Fitting an antibody to the helical face of a C40 peptidase

A tryptophan stands out from a helix of the C40 family peptidase of Arthrobacter sp. UM1, and it marks the site that this antibody Fv is modelled to cover. Every structure and binding effect described here comes from computation, and none has been measured in a laboratory.

Target sequence: TKGGMDCSGFTRWVYSKAYGRDVLGATTAAQQSRSGKLTSAPQAGDLVLYSKGSAGTAYHVAIYLGNGRIAHEPKPGMRMTYGTLPSPKYSTAHVYYVHVQ

Starting antibody: VH: EVQLQQSGPELVKPGASVKMSCKASGYSSTNYFINWVKQSHGKSLEWIGRIFQKFDLVFYNQKFKGKATLTVDKSSRTAHMELRSLTSADSALYFCVRDSNEDPGALAYWGQGTTVTVSS VL: DILLTQSPAILSVSPGERVSFSCRASQSVGKYLHWYQQRTNGSPRLVIKYASTLQSGIPSRFSGSGSGTDFTLSINSVESEDIADYYCQQHYGQTATFGGGTKLEIK

Structure prediction before any mutation:
Amino acid sequence: TKGGMDCSGFTRWVYSKAYGRDVLGATTAAQQSRSGKLTSAPQAGDLVLYSKGSAGTAYHVAIYLGNGRIAHEPKPGMRMTYGTLPSPKYSTAHVYYVHVQ
Amino acid sequence: EVQLQQSGPELVKPGASVKMSCKASGYSSTNYFINWVKQSHGKSLEWIGRIFQKFDLVFYNQKFKGKATLTVDKSSRTAHMELRSLTSADSALYFCVRDSNEDPGALAYWGQGTTVTVSS
Amino acid sequence: DILLTQSPAILSVSPGERVSFSCRASQSVGKYLHWYQQRTNGSPRLVIKYASTLQSGIPSRFSGSGSGTDFTLSINSVESEDIADYYCQQHYGQTATFGGGTKLEIK
Repeated sequence: TKGGMDCSGFTRWVYSKAYGRDVLGATTAAQQSRSGKLTSAPQAGDLVLYSKGSAGTAYHVAIYLGNGRIAHEPKPGMRMTYGTLPSPKYSTAHVYYVHVQ
Repeated sequence: EVQLQQSGPELVKPGASVKMSCKASGYSSTNYFINWVKQSHGKSLEWIGRIFQKFDLVFYNQKFKGKATLTVDKSSRTAHMELRSLTSADSALYFCVRDSNEDPGALAYWGQGTTVTVSS
Repeated sequence: DILLTQSPAILSVSPGERVSFSCRASQSVGKYLHWYQQRTNGSPRLVIKYASTLQSGIPSRFSGSGSGTDFTLSINSVESEDIADYYCQQHYGQTATFGGGTKLEIK
């Protein structure tokens, strides 16, 4: 919503600060799944995508912090929170990792 | 009005480690990256990496992975850089640096630098 | 792996002359190139951001131009306080890089 960032707004904002430009550009988790290369070996900074299907249909996105930790804003109006991998809140999702180039 | 105050000079022996600090003031938010830059005797500048002050998200120059470790102390608004396994090649002036929120990527605020001298 | 090449290594000019600093990138960085001044014993100081935008507090005799791979910093009428090393820096991807610098001397 206009009053706060959602999951993809948070990742977009963090990456714009990290790159000095709006490198993700995309407004949805699904669109952000195309921002780099899928990897099975995530590194800190990579996007974590949650989907009931393929990465391209992801409904949630987080930033991997390493050591099984993530950062995200799960819903508009919520503050950034930490989470874990595995993610109990998203336990029925397939998890994909994208390395932004 | 942002100010970055770095810790004082270090004289250390080869093989040792050193940890330096960078404390930010004059800004109410932790929503920024602190960058670290090495300046060698030949005046060359090398970007080491950046760390998000609010949480431990770090991006490293690949050249410095394994040499430098960036951390933050969220409660004190202090970023740290540790250099390990020091050699004479690590003798340099090290800056902490950040951008303004309005101009990401343009490094507007520089600390005064921390000199590291590795005795040989 | 974006390399920035600055030329020449040293510029020697008389006070009041116009001077230009060159920075070439090994691949396009769009407008995401910034220029810094570093006086002896000082920290670098941002002069030009995003190729051509003058940083607040920097004298209007400084200007920048270019995009993509070729960039220029200019000083219209050099003053003695402009004696410094000048660096370009890009932040287009995850890794920022700096040019090797150009030293400005006054004859």

Numbering runs sequentially along each chain, without an antibody scheme. Antibody residues are marked heavy or light, and unmarked residues belong to the target. That tryptophan is W13, and its helix runs on through K17, A18 and Y19 into a loop at G20 and R21. Each mutant is made from the template, the best design so far.

What happens with heavy F52→M and light Y92→A? The phenylalanine rests on W13, while the tyrosine lies against R21 and hydrogen-bonds to it through its backbone.

Prediction: The mutant is disfavored by the calculation. Heavy M52 meets K17 instead of W13, and light A92 keeps only the backbone bond. Lost aromatic packing may be the cost, though either edit could be responsible.

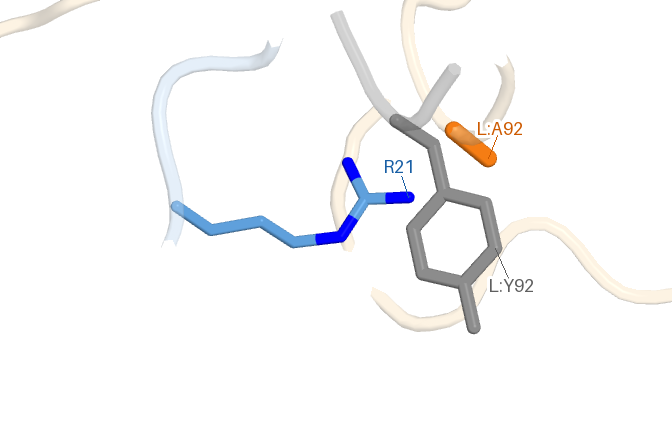
Light Y92→A beside R21, with the old side chain gray, the new one orange and the target blue. The close-ups each come from a single predicted structure, whose polar contacts are dashed; a bond that most other predictions lack is treated as absent in the text.

What about heavy F33→E with heavy F59→Y? The first ring covers K17 and A18, and the second Y15, A18 and G45.

Prediction: Predicted affinity decreases sharply. Heavy E33 forms a salt bridge with K17, but heavy Y59 retains only A18, and heavy L57 leaves I63 and L65. A new charge pair seems poor compensation for this much nonpolar contact.

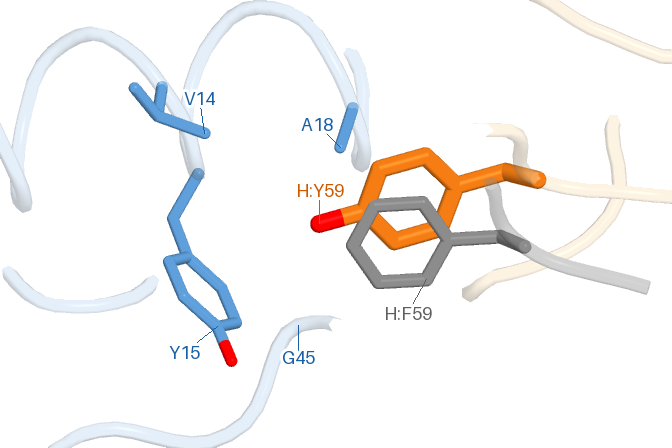
Heavy F59→Y among V14, Y15, A18 and G45.

How do heavy F52→H and heavy P104→V fare? The original residues touch W13 and G20, respectively.

Prediction: The pair is inferior by the score. Valine spreads across S16, K17 and G20, while histidine only grazes W13. Its smaller, more polar ring may be a poorer partner for tryptophan.

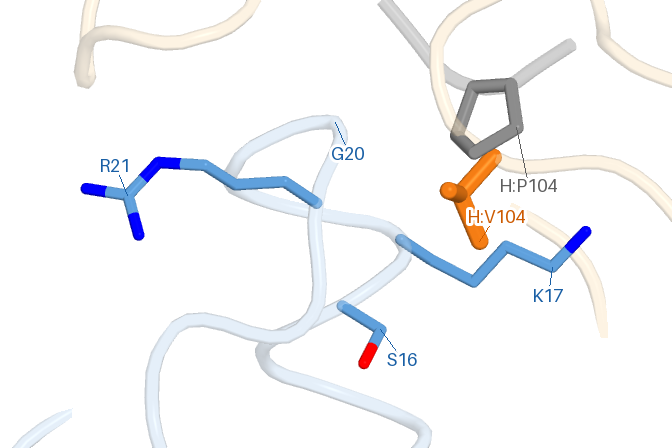
Heavy P104→V near S16, K17, G20 and R21.

What if heavy N31→Y accompanies heavy P104→Y? The asparagine touches W13 and bonds to K17 through its backbone, and the proline sits on G20.

Prediction: Predicted affinity is about unchanged, and the template stays. Heavy Y31 keeps W13 and bonds to the M80 backbone, while heavy Y104 covers S16, K17 and G20. Heavy L57 loses L65, which may offset the gains.

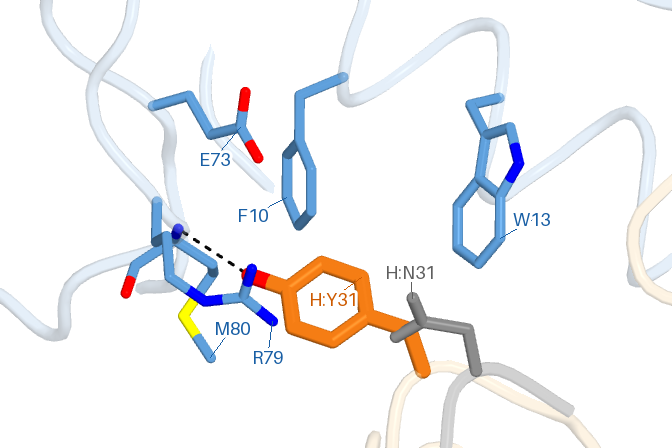
Heavy N31→Y with F10, W13, E73, R79 and M80.

What follows from heavy Y32→N, heavy R50→Q and heavy P104→I? The tyrosine has no steady partner, the arginine presses on A18 and bonds to its backbone, and the proline meets G20.

Prediction: The calculation disfavors this mutant. Heavy N32 stays unengaged, heavy Q50 bonds to the backbones of K17 and A18, and heavy I104 reaches S16, G20 and R21. Heavy L57 loses I63, but the contacts offer no clear explanation.

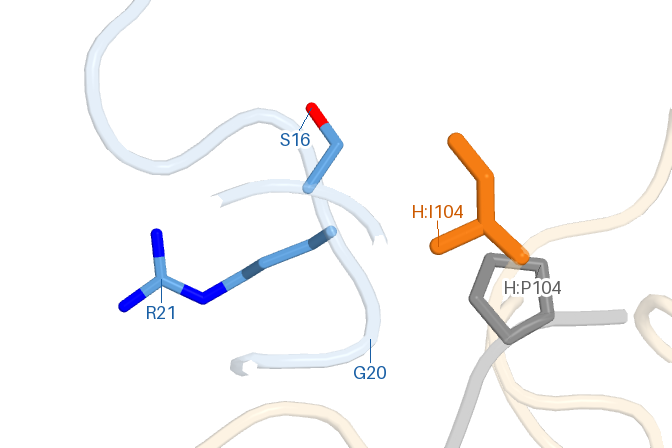
Heavy P104→I beside S16, G20 and R21.

How about heavy F52→V, heavy P104→Q and light G93→M? In the template these positions touch W13, touch G20 and brush Y19, respectively.

Prediction: The mutant is far inferior by the score, and it cannot be placed reliably on the target. Removing the ring beside W13 may contribute, as may restricting a flexible glycine position.

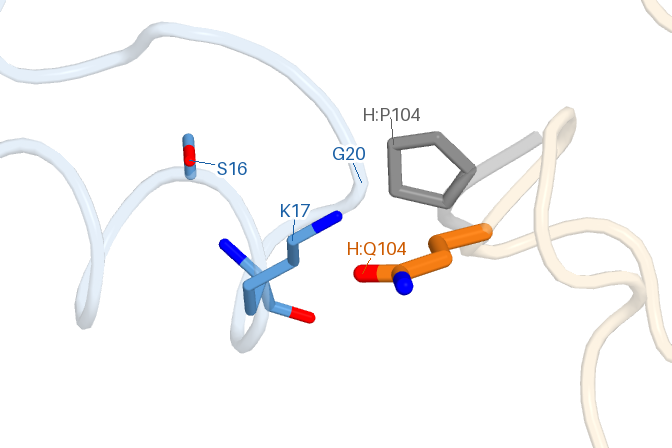
Heavy P104→Q with S16, K17 and G20.

What do heavy F33→N and heavy F52→K do? Between them, the two phenylalanines cover W13, K17 and A18.

Prediction: Predicted affinity decreases greatly, and no dependable binding arrangement emerges. Polar side chains probably cannot replace the broad rings against the helix, and the lysine would bring positive charge near K17.

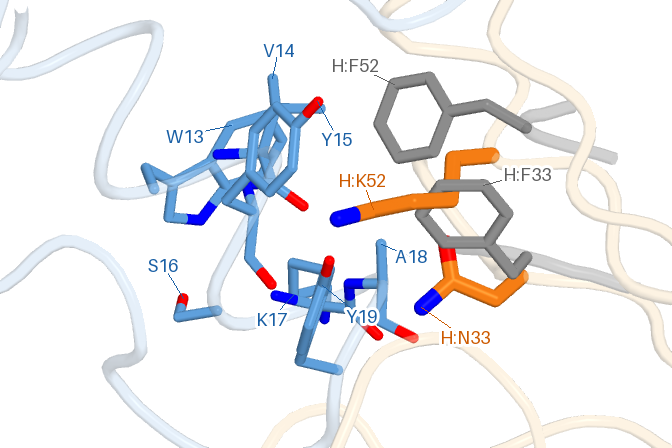
Heavy F33→N and heavy F52→K laid onto the template's pose, along the helix from W13 to Y19.

And heavy F33→T with heavy F55→R? Heavy F33 lies on K17 and A18, while heavy F55 nestles among F10, V14, L65, A71, M80 and Y82.

Prediction: This pair is strongly disfavored by the calculation, with its position on the target uncertain. Burying arginine in a hydrophobic pocket is likely to be costly, and threonine offers the helix much less surface than a ring.

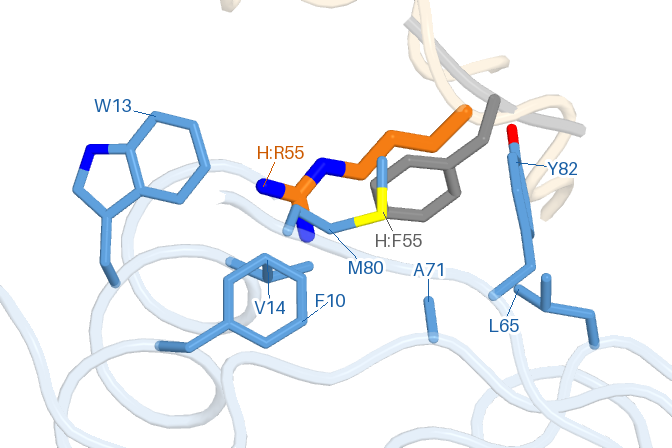
Heavy F55→R laid onto the template's pose, among F10, W13, V14, L65, A71, M80 and Y82.

Where do heavy N31→I and heavy R50→W lead? The asparagine engages W13 and K17, and the arginine engages A18.

Prediction: Predicted affinity decreases. Heavy I31 has no lasting contact. Heavy W50 preserves both the packing and the hydrogen bond at A18, but heavy F33 and heavy F59 lose that residue, suggesting that the bulky indole crowds its neighbors.

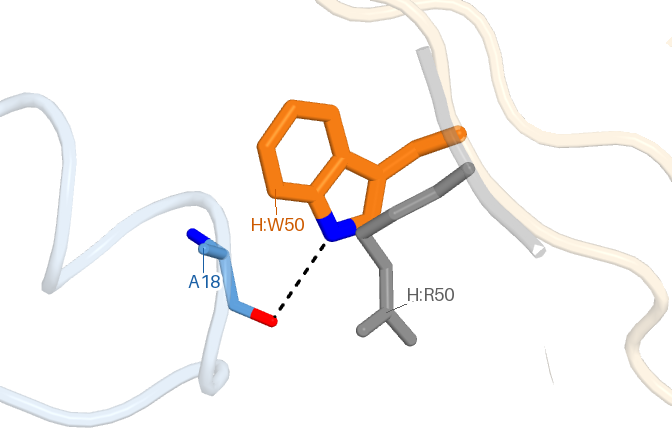
Heavy R50→W next to A18.

What is the effect of heavy F33→Y and heavy F59→Y? Each adds a hydroxyl to a ring touching A18, the first also on K17 and the second on Y15 and G45.

Prediction: By the score, the mutant is far inferior, and its modelled placement is unreliable. One or both hydroxyls may lack room or a hydrogen-bond partner against the helix.

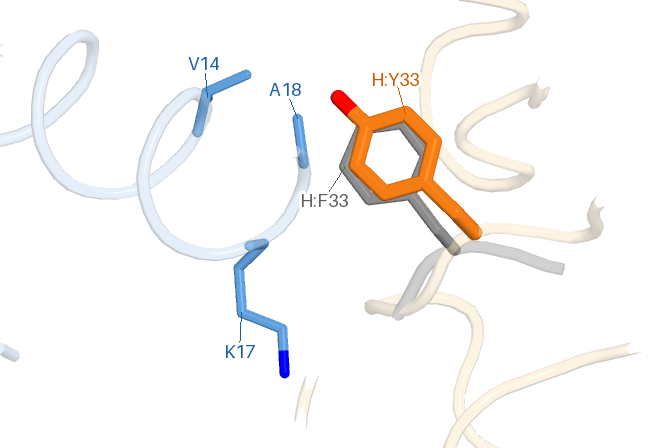
Heavy F33→Y with V14, K17 and A18.

How does heavy R50→Y combine with light Q94→M? The arginine holds A18, while the glutamine leans on Y19 and hydrogen-bonds to it and to the V100 backbone.

Prediction: The calculation strongly disfavors the combination and yields no trustworthy complex. Methionine cannot reproduce glutamine's side-chain hydrogen bonds, and tyrosine may fit poorly at A18, so either could matter.

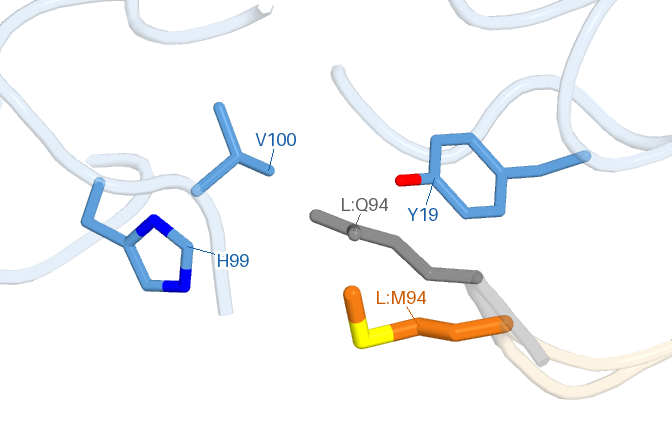
Light Q94→M near Y19, H99 and V100.

What comes of heavy F55→I and heavy D103→L? The phenylalanine occupies the pocket of F10, V14, L65, A71, M80 and Y82, and the aspartate has no steady target contact.

Prediction: Predicted affinity increases, and this mutant becomes the template. Heavy I55 holds only M80, while heavy K54 gains W13 and heavy K65 bonds to Q43. Heavy L103 remains unengaged, and the light chain gives up some contact with A18 and Y19. These shifts do not readily explain the gain, and neither edit can be credited alone.

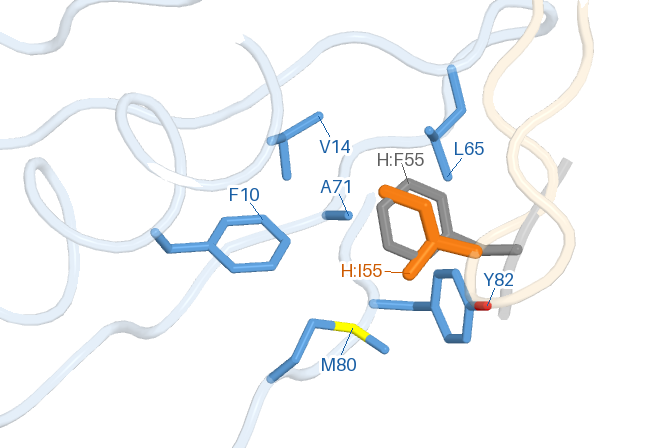
Heavy F55→I among F10, V14, L65, A71, M80 and Y82.

What about heavy R50→T, heavy I55→L and light Y32→P? The outgoing residues rest on A18, M80 and R21, respectively.

Prediction: Predicted affinity decreases steeply, leaving no reliable structure to inspect. Threonine may be too short to reach A18, and proline both removes the ring beside R21 and could distort its own loop.

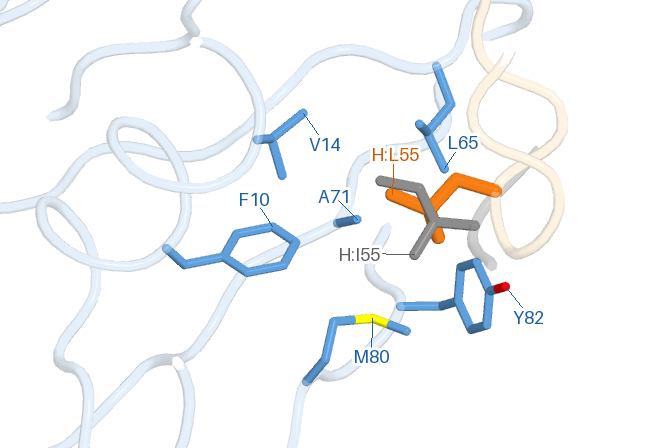
Heavy I55→L with F10, V14, L65, A71, M80 and Y82.

How do heavy V58→I and light Y50→R compare with the template? The valine skims A44, and the tyrosine skims Y19 and G20.

Prediction: The two designs are about level by the score, so neither edit is kept. Heavy I58 still only skims A44, and light R50 finds no steady partner. Heavy I55 gains F10 and V14 while heavy F59 loses Y15 and A18, shifts that may roughly cancel.

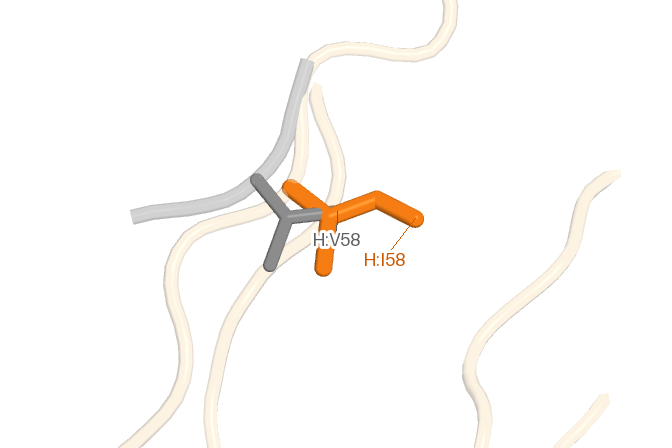
Heavy V58→I, with no target residue close enough to draw.

What happens with light H91→N and light Q94→R? The histidine lies on Y19 and bonds to its backbone, and the glutamine bonds to the V100 backbone.

Prediction: The mutant is favored by the calculation, and both edits enter the template. Light N91 only brushes Y19 and R21. Light R94 forms a salt bridge with D46, lies along Y19 and G45, and hydrogen-bonds to Y15 and the backbones of A44 and V100. Arginine's reach and charge plausibly suit this oxygen-rich spot, though the edits are not tested separately.

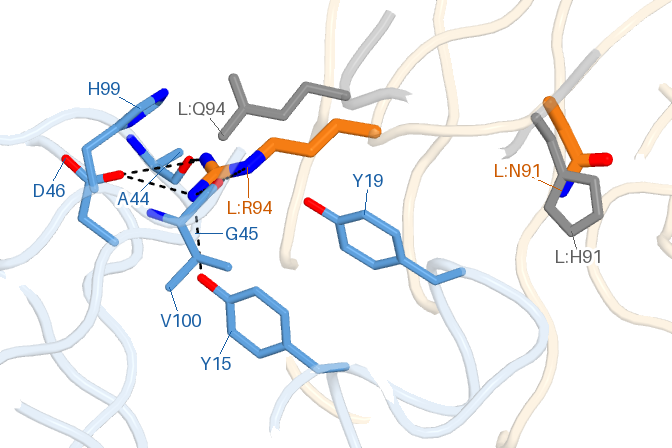
Light Q94→R and light H91→N with Y15, Y19, A44, G45, D46, H99 and V100.

What do heavy K54→L, heavy I55→F and light R94→Q bring? The lysine grazes M80 and Y82, the isoleucine now touches F10, V14, L65, A71 and M80, and the arginine holds the network around D46.

Prediction: This mutant is inferior by the score. Heavy L54 meets W13 and heavy F55 adds Y82, but light Q94 has just a hydrogen bond to H99. Losing the arginine's network is the likeliest cause, although the heavy edits may share in it.

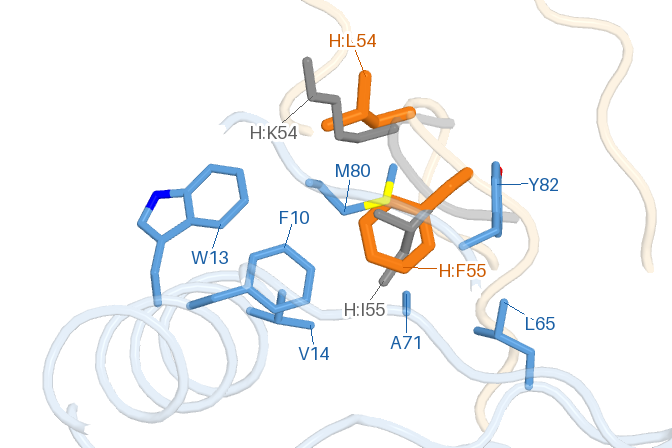
Heavy I55→F and heavy K54→L among F10, W13, V14, L65, A71, M80 and Y82.

How about heavy D99→L, light Y92→A and light G93→I? The aspartate has no steady contact, the tyrosine lies on R21 and bonds to it through its backbone, and the glycine brushes A18 and Y19.

Prediction: The mutant is superior by the score and becomes the template. Light I93 settles against Q101, light A92 skims R21 and Q101, and heavy L99 lightly touches K17 through G20. Heavy G105 gains a backbone bond with G20 and heavy D56 a salt bridge with R69, though heavy I55 loses some packing. The loops may be seating better as a group. Light Y92→A also appears in an earlier disfavored mutant, so its own effect is unclear.

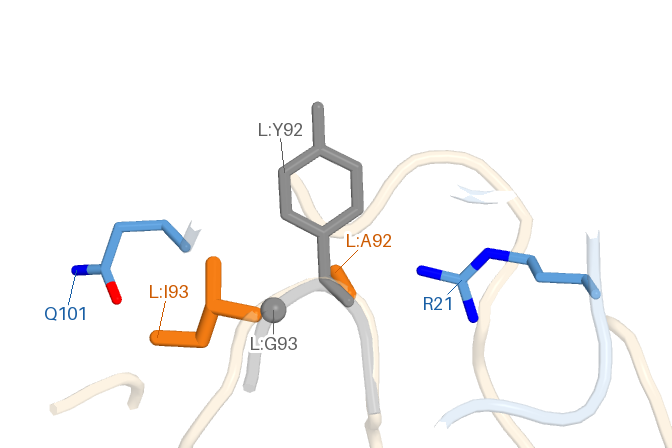
Light Y92→A and light G93→I beside R21 and Q101, with the old binder laid onto the new pose.

What if heavy L57→I is paired with heavy L99→D? The first leucine covers A44, I63 and L65, and the second skims K17 through G20.

Prediction: Predicted affinity holds about steady, and the template is retained. Heavy I57 trades A44 for V14, and heavy D99 grazes K17. The bond from heavy G105 to G20 disappears as one forms between the backbones of heavy V58 and G45. This suggests heavy L99 is not essential, unless the isoleucine compensates.

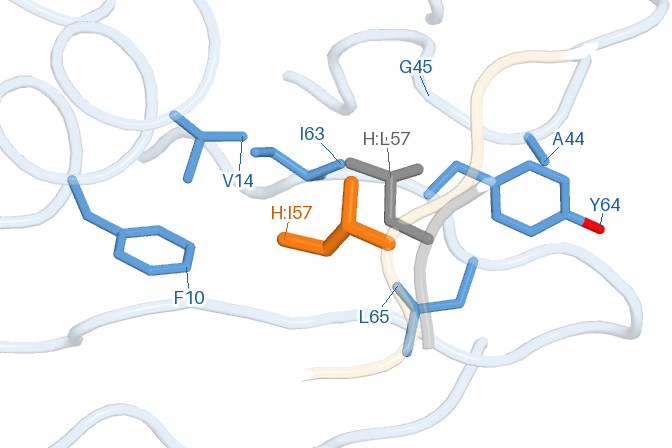
Heavy L57→I near V14, A44, G45, I63 and L65.

The best design therefore carries heavy F55→I, heavy D99→L and heavy D103→L, together with light H91→N, light Y92→A, light G93→I and light Q94→R. The calculation strongly favors it over the starting antibody and models its interface with confidence.

Final antibody: VH: EVQLQQSGPELVKPGASVKMSCKASGYSSTNYFINWVKQSHGKSLEWIGRIFQKIDLVFYNQKFKGKATLTVDKSSRTAHMELRSLTSADSALYFCVRLSNELPGALAYWGQGTTVTVSS VL: DILLTQSPAILSVSPGERVSFSCRASQSVGKYLHWYQQRTNGSPRLVIKYASTLQSGIPSRFSGSGSGTDFTLSINSVESEDIADYYCQQNAIRTATFGGGTKLEIK

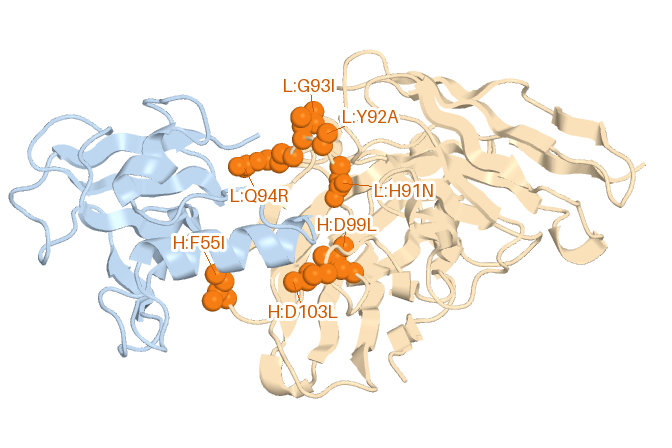
The whole final complex, with the target pale blue, the binder pale orange and side chains that differ from the start as orange spheres.

What does this target want from a binder? Since every mutant combines edits, the lessons for single positions are inferences. The predictions favor phenylalanines against the helix: heavy F33 on K17 and A18, heavy F52 on W13, V14 and K17, and heavy F59 on Y15 and nearby G45, with heavy R50 retained at A18. Alongside, they favor aliphatic side chains, heavy I55 on M80 and Y82 and heavy L57 on A44, I63 and L65.

Charge is favored where it has a partner, as with light R94 at D46 and heavy D56 at R69. The light chain completes the modelled interface, with light I93 on Q101, light N91 hydrogen-bonding to R21 and the Y19 backbone, and light Y32 and light Y50 against R21.

The predictions argue against replacing heavy F33, heavy R50, heavy F52 or heavy F59, since every mutant that does so is disfavored, even one that only adds hydroxyls. They also suggest keeping charge out of the pocket around heavy I55. Extra contact alone is a poor guide, as larger residues in place of heavy P104 can touch more of the target without any of those mutants gaining predicted affinity.